# Tuning a nanobody against a DUF1311 domain-containing protein

The surface this nanobody covers, on a DUF1311 domain-containing protein from Pseudomonadota, has three parts: strands rich in hydrophobic side chains, an acidic loop and a helical patch.

Target sequence: MTAALVGGTALAAEPSGPSFSCARVEPGGIERMICTDPALSALDRKLAGVYGEAARKVKNEHPPSLKAEQRGWIKGRNDCWKAADQRACVEEQYRLRIAELQARYRLVPAIGPVRFACDGHAANALTATFFETDPPTMIAERGDAVSLMIGQPAASGARYQGRNESFWEHQGEARVTWGYGAPEMTCRKAP

Starting nanobody: QVQLVESGGGLVQPGGSLRLSCAASGFTSSMNPMGWYRQAPGKQRELVARFLHSLLQKYADSVKGRFTISGDNAKNTVYLQMNSLKPEDTAVYYCNARAPDLLSVGGLADYWGQGTQVTVSS

The two are predicted to dock like this:
Amino acid sequence: MTAALVGGTALAAEPSGPSFSCARVEPGGIERMICTDPALSALDRKLAGVYGEAARKVKNEHPPSLKAEQRGWIKGRNDCWKAADQRACVEEQYRLRIAELQARYRLVPAIGPVRFACDGHAANALTATFFETDPPTMIAERGDAVSLMIGQPAASGARYQGRNESFWEHQGEARVTWGYGAPEMTCRKAP
Amino acid sequence: QVQLVESGGGLVQPGGSLRLSCAASGFTSSMNPMGWYRQAPGKQRELVARFLHSLLQKYADSVKGRFTISGDNAKNTVYLQMNSLKPEDTAVYYCNARAPDLLSVGGLADYWGQGTQVTVSS
Repeated sequence: MTAALVGGTALAAEPSGPSFSCARVEPGGIERMICTDPALSALDRKLAGVYGEAARKVKNEHPPSLKAEQRGWIKGRNDCWKAADQRACVEEQYRLRIAELQARYRLVPAIGPVRFACDGHAANALTATFFETDPPTMIAERGDAVSLMIGQPAASGARYQGRNESFWEHQGEARVTWGYGAPEMTCRKAP
Repeated sequence: QVQLVESGGGLVQPGGSLRLSCAASGFTSSMNPMGWYRQAPGKQRELVARFLHSLLQKYADSVKGRFTISGDNAKNTVYLQMNSLKPEDTAVYYCNARAPDLLSVGGLADYWGQGTQVTVSS
């Protein structure tokens, strides 16, 4: 018996293609691009695994939102046809979503939570947890509000940006804005 | 190619000080977690200190108060100031970084330096 007669070798064990079927995807569409690009297919498989881990952790979530959010994310990914560089858009969407799920559902190593006192007032306190994701992420909590922030390039220190929040540390202090148009606070690690 | 270059090891008397440095290159981001581990002969590699940024560091209990980790996230560089050295600090010290791996996507892998010997003896 030749090893080729059984439909290939066990030594080619790595899956090819994305986690979804490529048989009926539209020619020239974003899903077709993912199907024909091994690096994008690998990102899709990674996200499918991370989503599965997250889904197992939230079996009793109320209200259940992960599945609906993932469907919305897929639609957003497919809107990359509008981008000047479609492939870069798709790649970035996968990297950000993987990191977001890993942080939100605590799927990777983290440091914290760490308490900060901002401008010396309890009303300005926040708690932050930092995650070993790519790109780097943090989750900050202030009162009842929660912000997931993504690491950004900076000339010095470590900078994170959320929807309307920012956190930039340098030399033992953090400059924080919390909410659209909010004044900047100076935060220090609480004793 | 990711490379970690360590320096600053050597021989020192008990109570002395050394400063280790590690510069990492070849990373695609500037905020990779970094740190120092050590391994004495016949022992397992153990954490000494980790650096995420200036507001967040972690130390092994055996070195708290004596060692200080610092770094520059933008340059992927970390330093370990070792004061009040004791014979039990004798080990090979390894720089560690966690960074994206060329063979995996959406995750971090461990990268290690070659190690630098620290010997504390009278």

Numbering runs sequentially along each chain, with no antibody scheme. The binder's CDR2 loop lies on the strands, against target F116, F130 and E169. Binder R50 and R98 form salt bridges with E132 in the target's acidic loop, and CDR3 reaches the helices.

All structures and outcomes here are computed predictions, with no measurements behind them.

## L56V

Can L56V be expected to help the binder engage the target?

Result: Yes, the predicted benefit is large, and the change is kept. In CDR2, leucine touches target I111, V114 and F130. Valine gives up V114, while binder K58 gains contact with target I111. The shorter side chain may let the loop settle more comfortably.

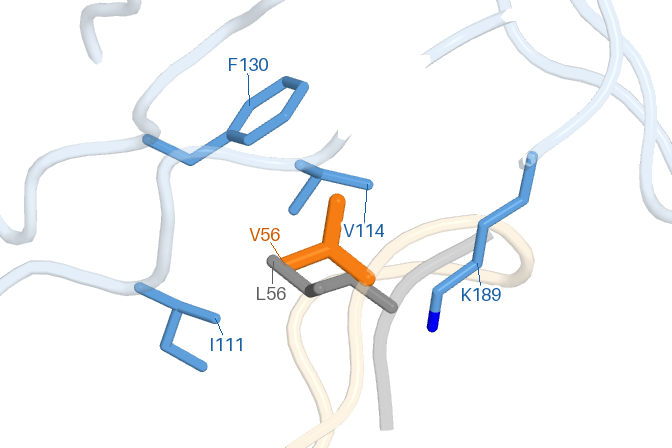
L56V beside target I111, V114 and F130, with the old side chain gray, the new one orange and target residues blue. These views use one predicted model apiece and draw its polar contacts as dashes; some don't hold up in repeat predictions, and the text doesn't count them.

## L55H

Is the L55H candidate a worse binder than the best design so far?

Result: Yes, it is predicted to bind far worse. This CDR2 leucine nestles among target F116, F167, E169 and G172 through A174. Histidine retains only E169, and binder S54 loses a backbone hydrogen bond to that residue. A polar ring probably suits this greasy pocket poorly.

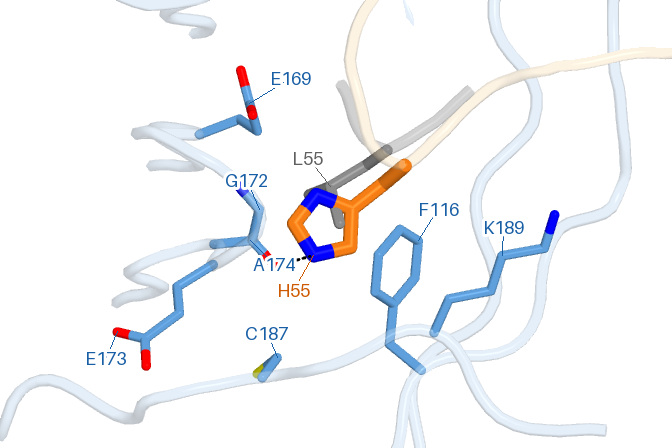
L55H among target F116, E169, G172 and A174.

## L52D

What does L52D do to the strength of the complex?

Result: It greatly weakens the modelled complex. Leucine in CDR2 rests against target I111, whereas the aspartate candidate has no reliable placement. Burying a charge against a hydrophobic residue is a likely cost.

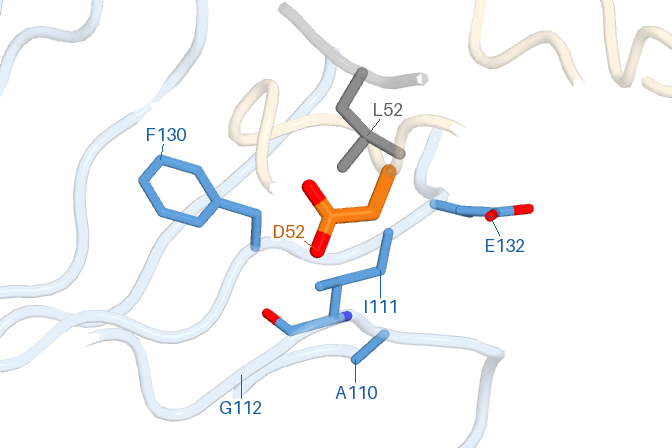
L52D overlaid on the earlier pose, near target I111, F130 and E132.

## L55Y

What is the verdict on L55Y?

Result: Strongly detrimental to predicted binding. With tyrosine replacing the leucine beside target F116 and F167, no trustworthy arrangement emerges. The pocket may struggle to hold both a larger ring and a polar hydroxyl.

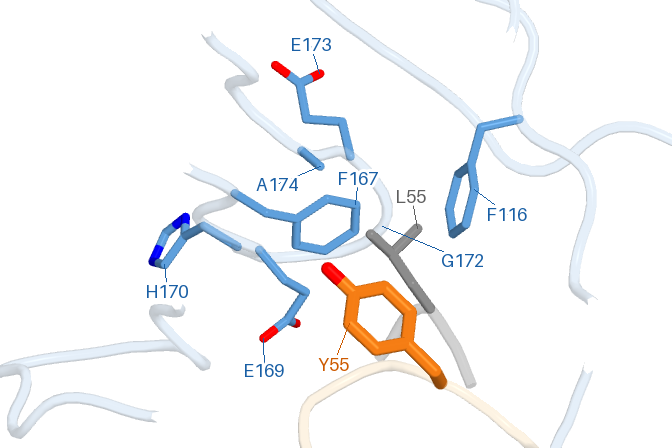
L55Y overlaid on the earlier pose, near target F116, F167 and E169.

## P100G

Frankly, is P100G bad news for binding?

Result: Yes, predicted binding suffers badly. The CDR3 proline leans on target D134, which glycine only grazes, and binder S54 loses contact with target Q171. Removing the ring sacrifices packing surface and may also loosen the loop.

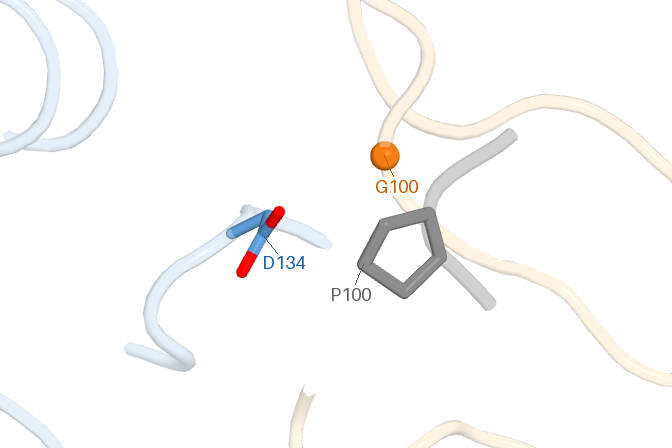
P100G beside target D134.

## H53W

Can H53W be regarded as beneficial for engaging the target?

Result: No, it is predicted to be highly detrimental. This CDR2 histidine sits against target F130, A158, Y160 and E169. The tryptophan candidate cannot be placed with confidence, perhaps because its double ring is too large for the site.

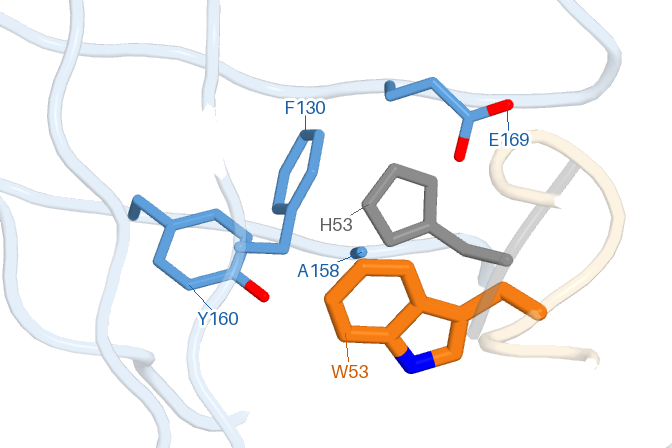
H53W with target F130, A158, Y160 and E169.

## G106H

Does G106H leave a worse binder than the best design so far?

Result: Yes, it is expected to bind worse. The CDR3 glycine skims target L43, K46, I98 and Q102. Histidine brushes only K46 and Q102, and binder V105 loses its hold on target A42 and L43. Added bulk seems to displace the loop from the helices.

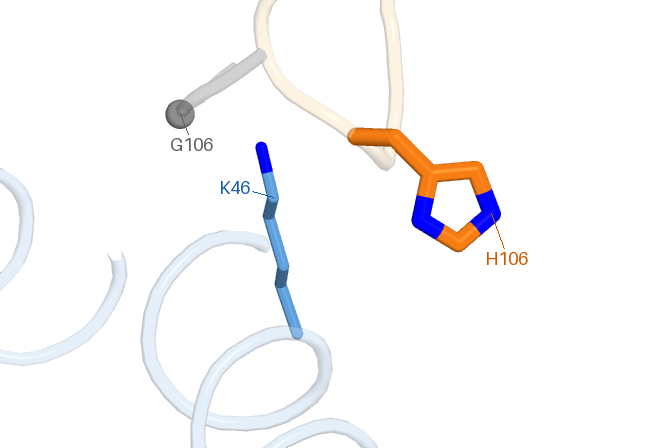
G106H near target K46, with the old binder overlaid on the new pose.

## L55I

How does L55I affect the strength of the complex?

Result: It weakens the predicted complex. Isoleucine keeps target F116 but loses F167 and A174. New hydrogen bonds, from its backbone to target K189 and from binder S54 to the backbone of target Q171, do not rescue it. Since the two side chains are isomers, shape appears to matter.

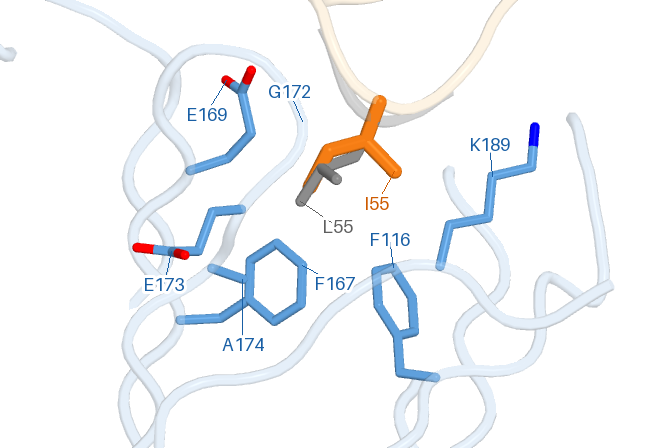
L55I among target F116, F167, A174 and K189.

## L55F

How should L55F be judged?

Result: Detrimental to computed binding. Phenylalanine keeps leucine's partners and adds a backbone hydrogen bond to target K189, while binder framework residues D72 and A74 bond to target G157. However, binder H53 and K58 lose contact with target E169 and I111, respectively. The ring may fit only by shifting the binder.

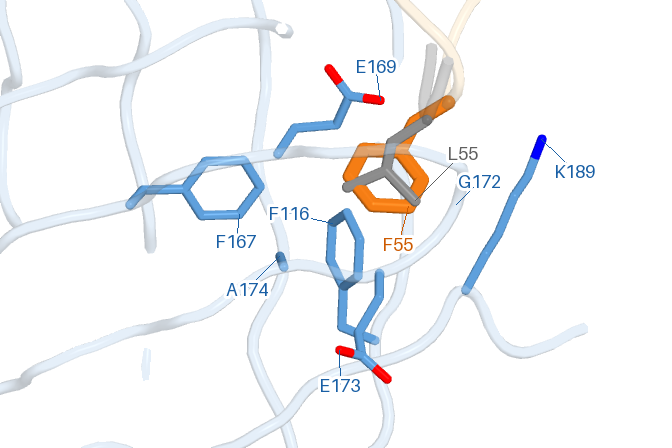
L55F among target F116, F167, E169 and K189.

## G106L

Plainly put, does G106L spell trouble for binding?

Result: Yes, modelled binding suffers. Leucine trades glycine's light touches along the helices for packing against target A42. Both histidine and leucine fare worse here, suggesting that the loop needs glycine's small size or backbone freedom.

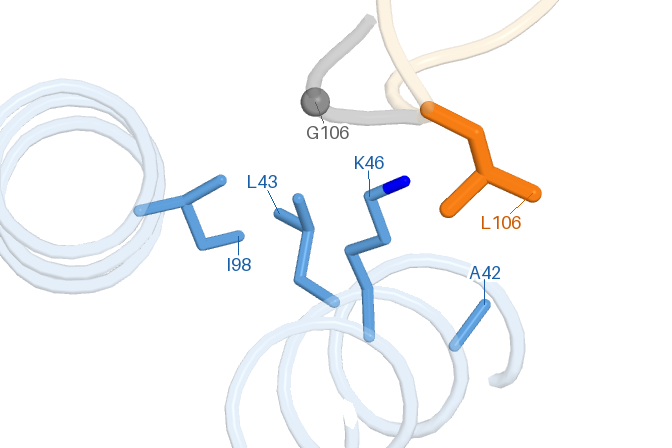
G106L near target A42, L43, K46 and I98.

## L52N

Can L52N be counted as a benefit to target engagement?

Result: No, the predicted harm is large. Replacing the leucine that meets target I111 again leaves the pose uncertain. Asparagine is neutral, so lost hydrophobic packing would explain both changes at this position better than charge alone.

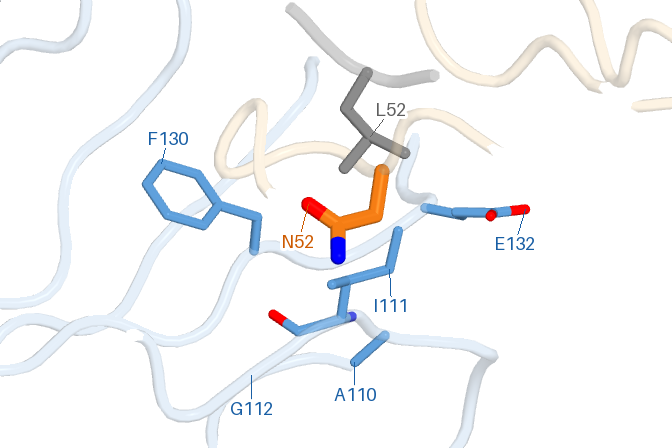
L52N overlaid on the earlier pose, near target I111, F130 and E132.

## H53F

Is the binder worse after H53F than the best design so far?

Result: No, it is predicted to bind better, and H53F is carried forward with L56V. Phenylalanine keeps histidine's partners and adds target F167. Binder L55 gives up that same residue, and binder S54 loses its contact with target Q171 and its backbone hydrogen bond to E169. A single nonpolar ring plausibly suits this aromatic site without tryptophan's bulk.

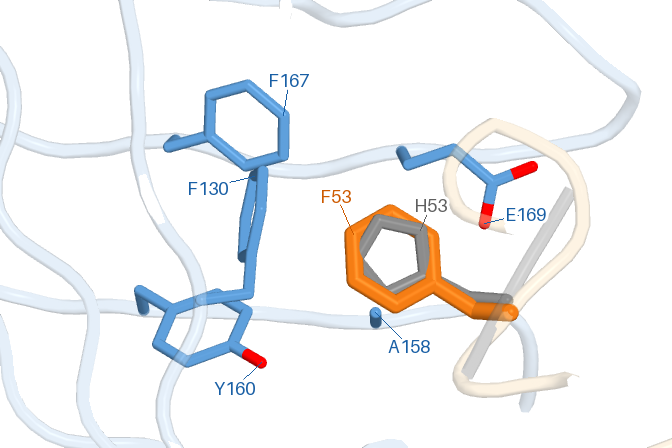
H53F among target F130, A158, Y160, F167 and E169.

## V56L

What does V56L do to the complex's strength?

Result: It sharply weakens the predicted complex, so valine stays. Restoring leucine adds target V114 to I111 and F130, but binder F53 loses target Y160. Again, the longer side chain makes an extra contact, apparently at its neighbours' expense.

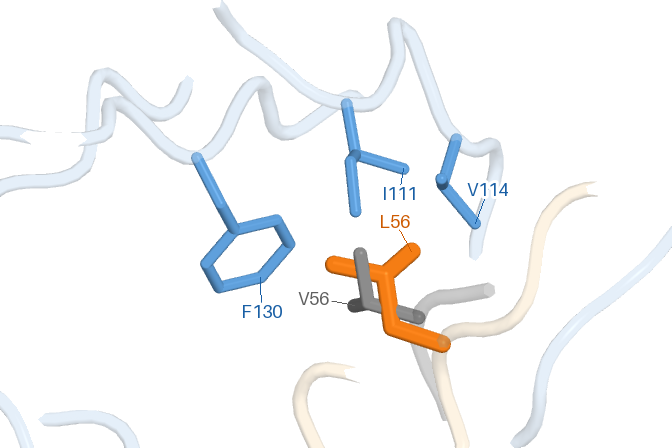
V56L beside target I111, V114 and F130.

## D101S

What is the verdict on D101S?

Result: Beneficial to predicted binding, and the change is kept. Neither aspartate nor serine at this CDR3 position touches the target consistently, although binder Q57 gains a hydrogen bond to target K189. Local contacts do not explain the gain. Shedding negative charge may help against an acidic surface.

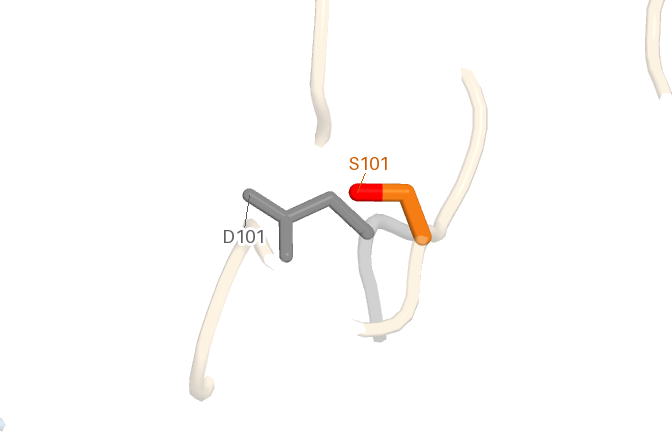
D101S, with no target residue close enough to draw.

## L108Y

Honestly, is L108Y bad news for binding?

Result: Yes, computed binding falls steeply. This CDR3 leucine lies along target E132, T133 and D134. Tyrosine keeps those contacts and hydrogen-bonds to the T133 backbone, but binder K58 loses target I111. Accommodating the ring may disturb the fit elsewhere.

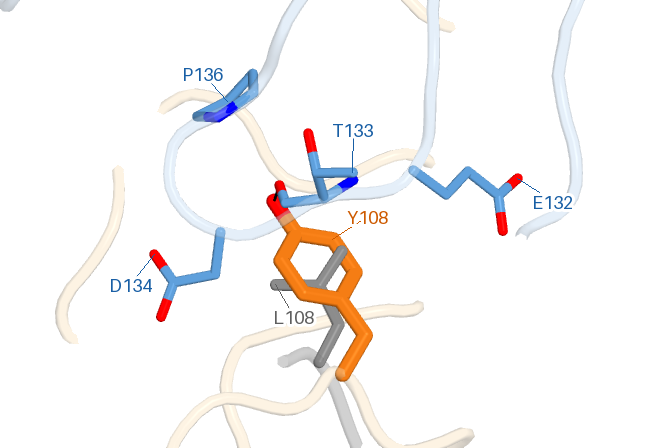
L108Y beside target E132, T133, D134 and P136.

## L108F

Can L108F be regarded as helpful for engaging the target?

Result: No, it is predicted to be very harmful. Phenylalanine loses leucine's contact with target D134, while binder Q57 and K58 let go of target K189 and I111. Both aromatic replacements do poorly, pointing to ring bulk or shape more than the hydroxyl.

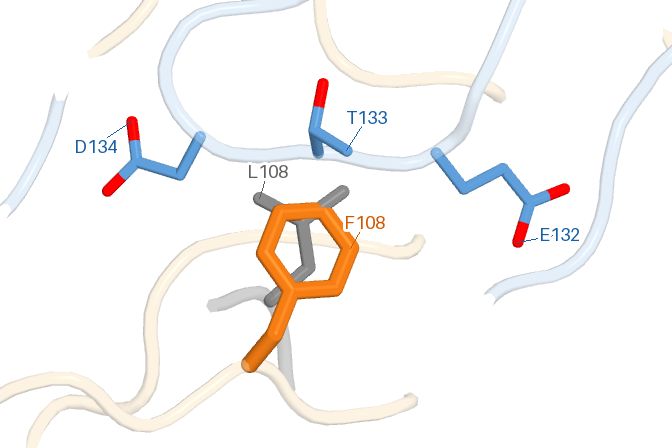
L108F beside target E132, T133 and D134.

## P33Y

Does the P33Y candidate bind worse than the best design so far?

Result: Yes, far worse in the prediction. The CDR1 proline sits against target E132, and the tyrosine candidate finds no dependable pose. A large ring could crowd the salt bridges there, or losing proline could reshape the loop.

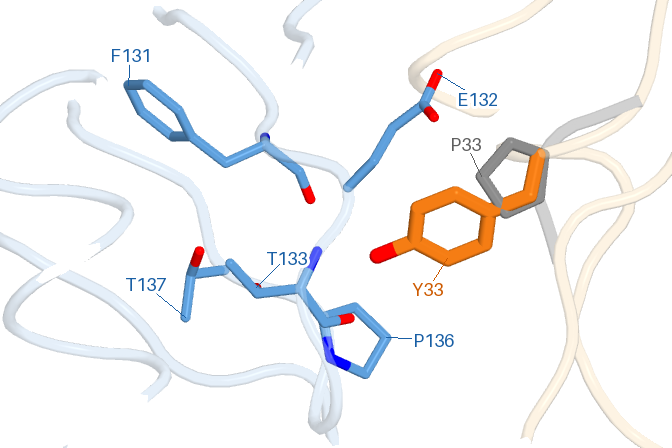
P33Y overlaid on the earlier pose, near target E132, T133 and P136.

## R98H

What effect does R98H have on the strength of the complex?

Result: It greatly weakens the modelled complex. The salt bridge from CDR3 to target E132 becomes just a hydrogen bond. Histidine is shorter and mostly uncharged, so it probably cannot match arginine's attraction to the carboxylate.

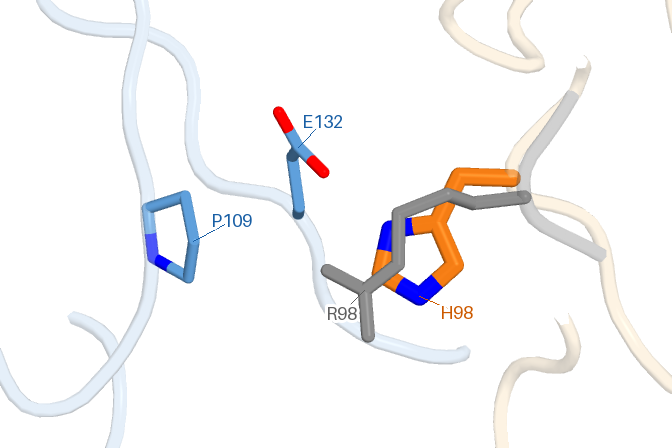
R98H near target P109 and E132.

## What this target wants from a binder

The best design overall carries H53F/L56V/D101S. It is predicted to bind far better than the start, with a confidently modelled interface.

Final sequence: QVQLVESGGGLVQPGGSLRLSCAASGFTSSMNPMGWYRQAPGKQRELVARFLFSLVQKYADSVKGRFTISGDNAKNTVYLQMNSLKPEDTAVYYCNARAPSLLSVGGLADYWGQGTQVTVSS

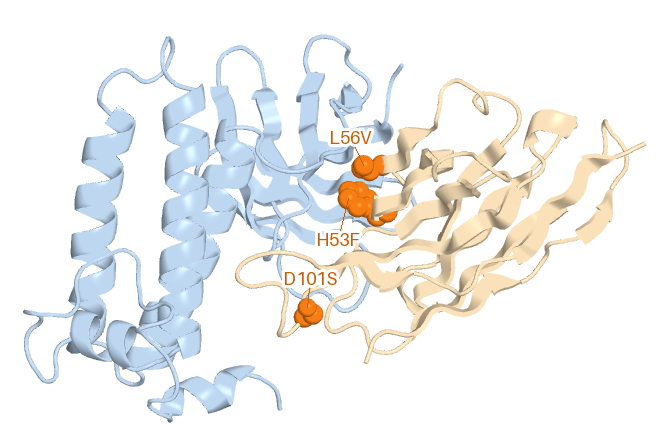
The final complex, with the target pale blue, the binder pale orange and the H53F/L56V/D101S side chains as orange spheres.

On the target's strands, the predictions favor closely sized hydrophobic side chains in CDR2: L52 and V56 against target I111 and F130, F53 among target F130, Y160 and F167, and L55 against target F116. Binder S54 and Q57 add hydrogen bonds to target E169 and K189.

At the acidic loop, they favor keeping binder R98, which joins R50 in pairing with target E132, along with compact packing from binder P33, P100 and L108. In the rest of CDR3, serine is preferred to aspartate at 101, and glycine at 106 suits the approach to the helices.

The predictions disfavor polar residues at binder positions 52 and 55, isoleucine or phenylalanine at 55, tryptophan at 53, and extra bulk at 33, 56, 106 and 108. An added contact or hydrogen bond is a poor guide on its own, so check what the rest of the interface gives up in exchange.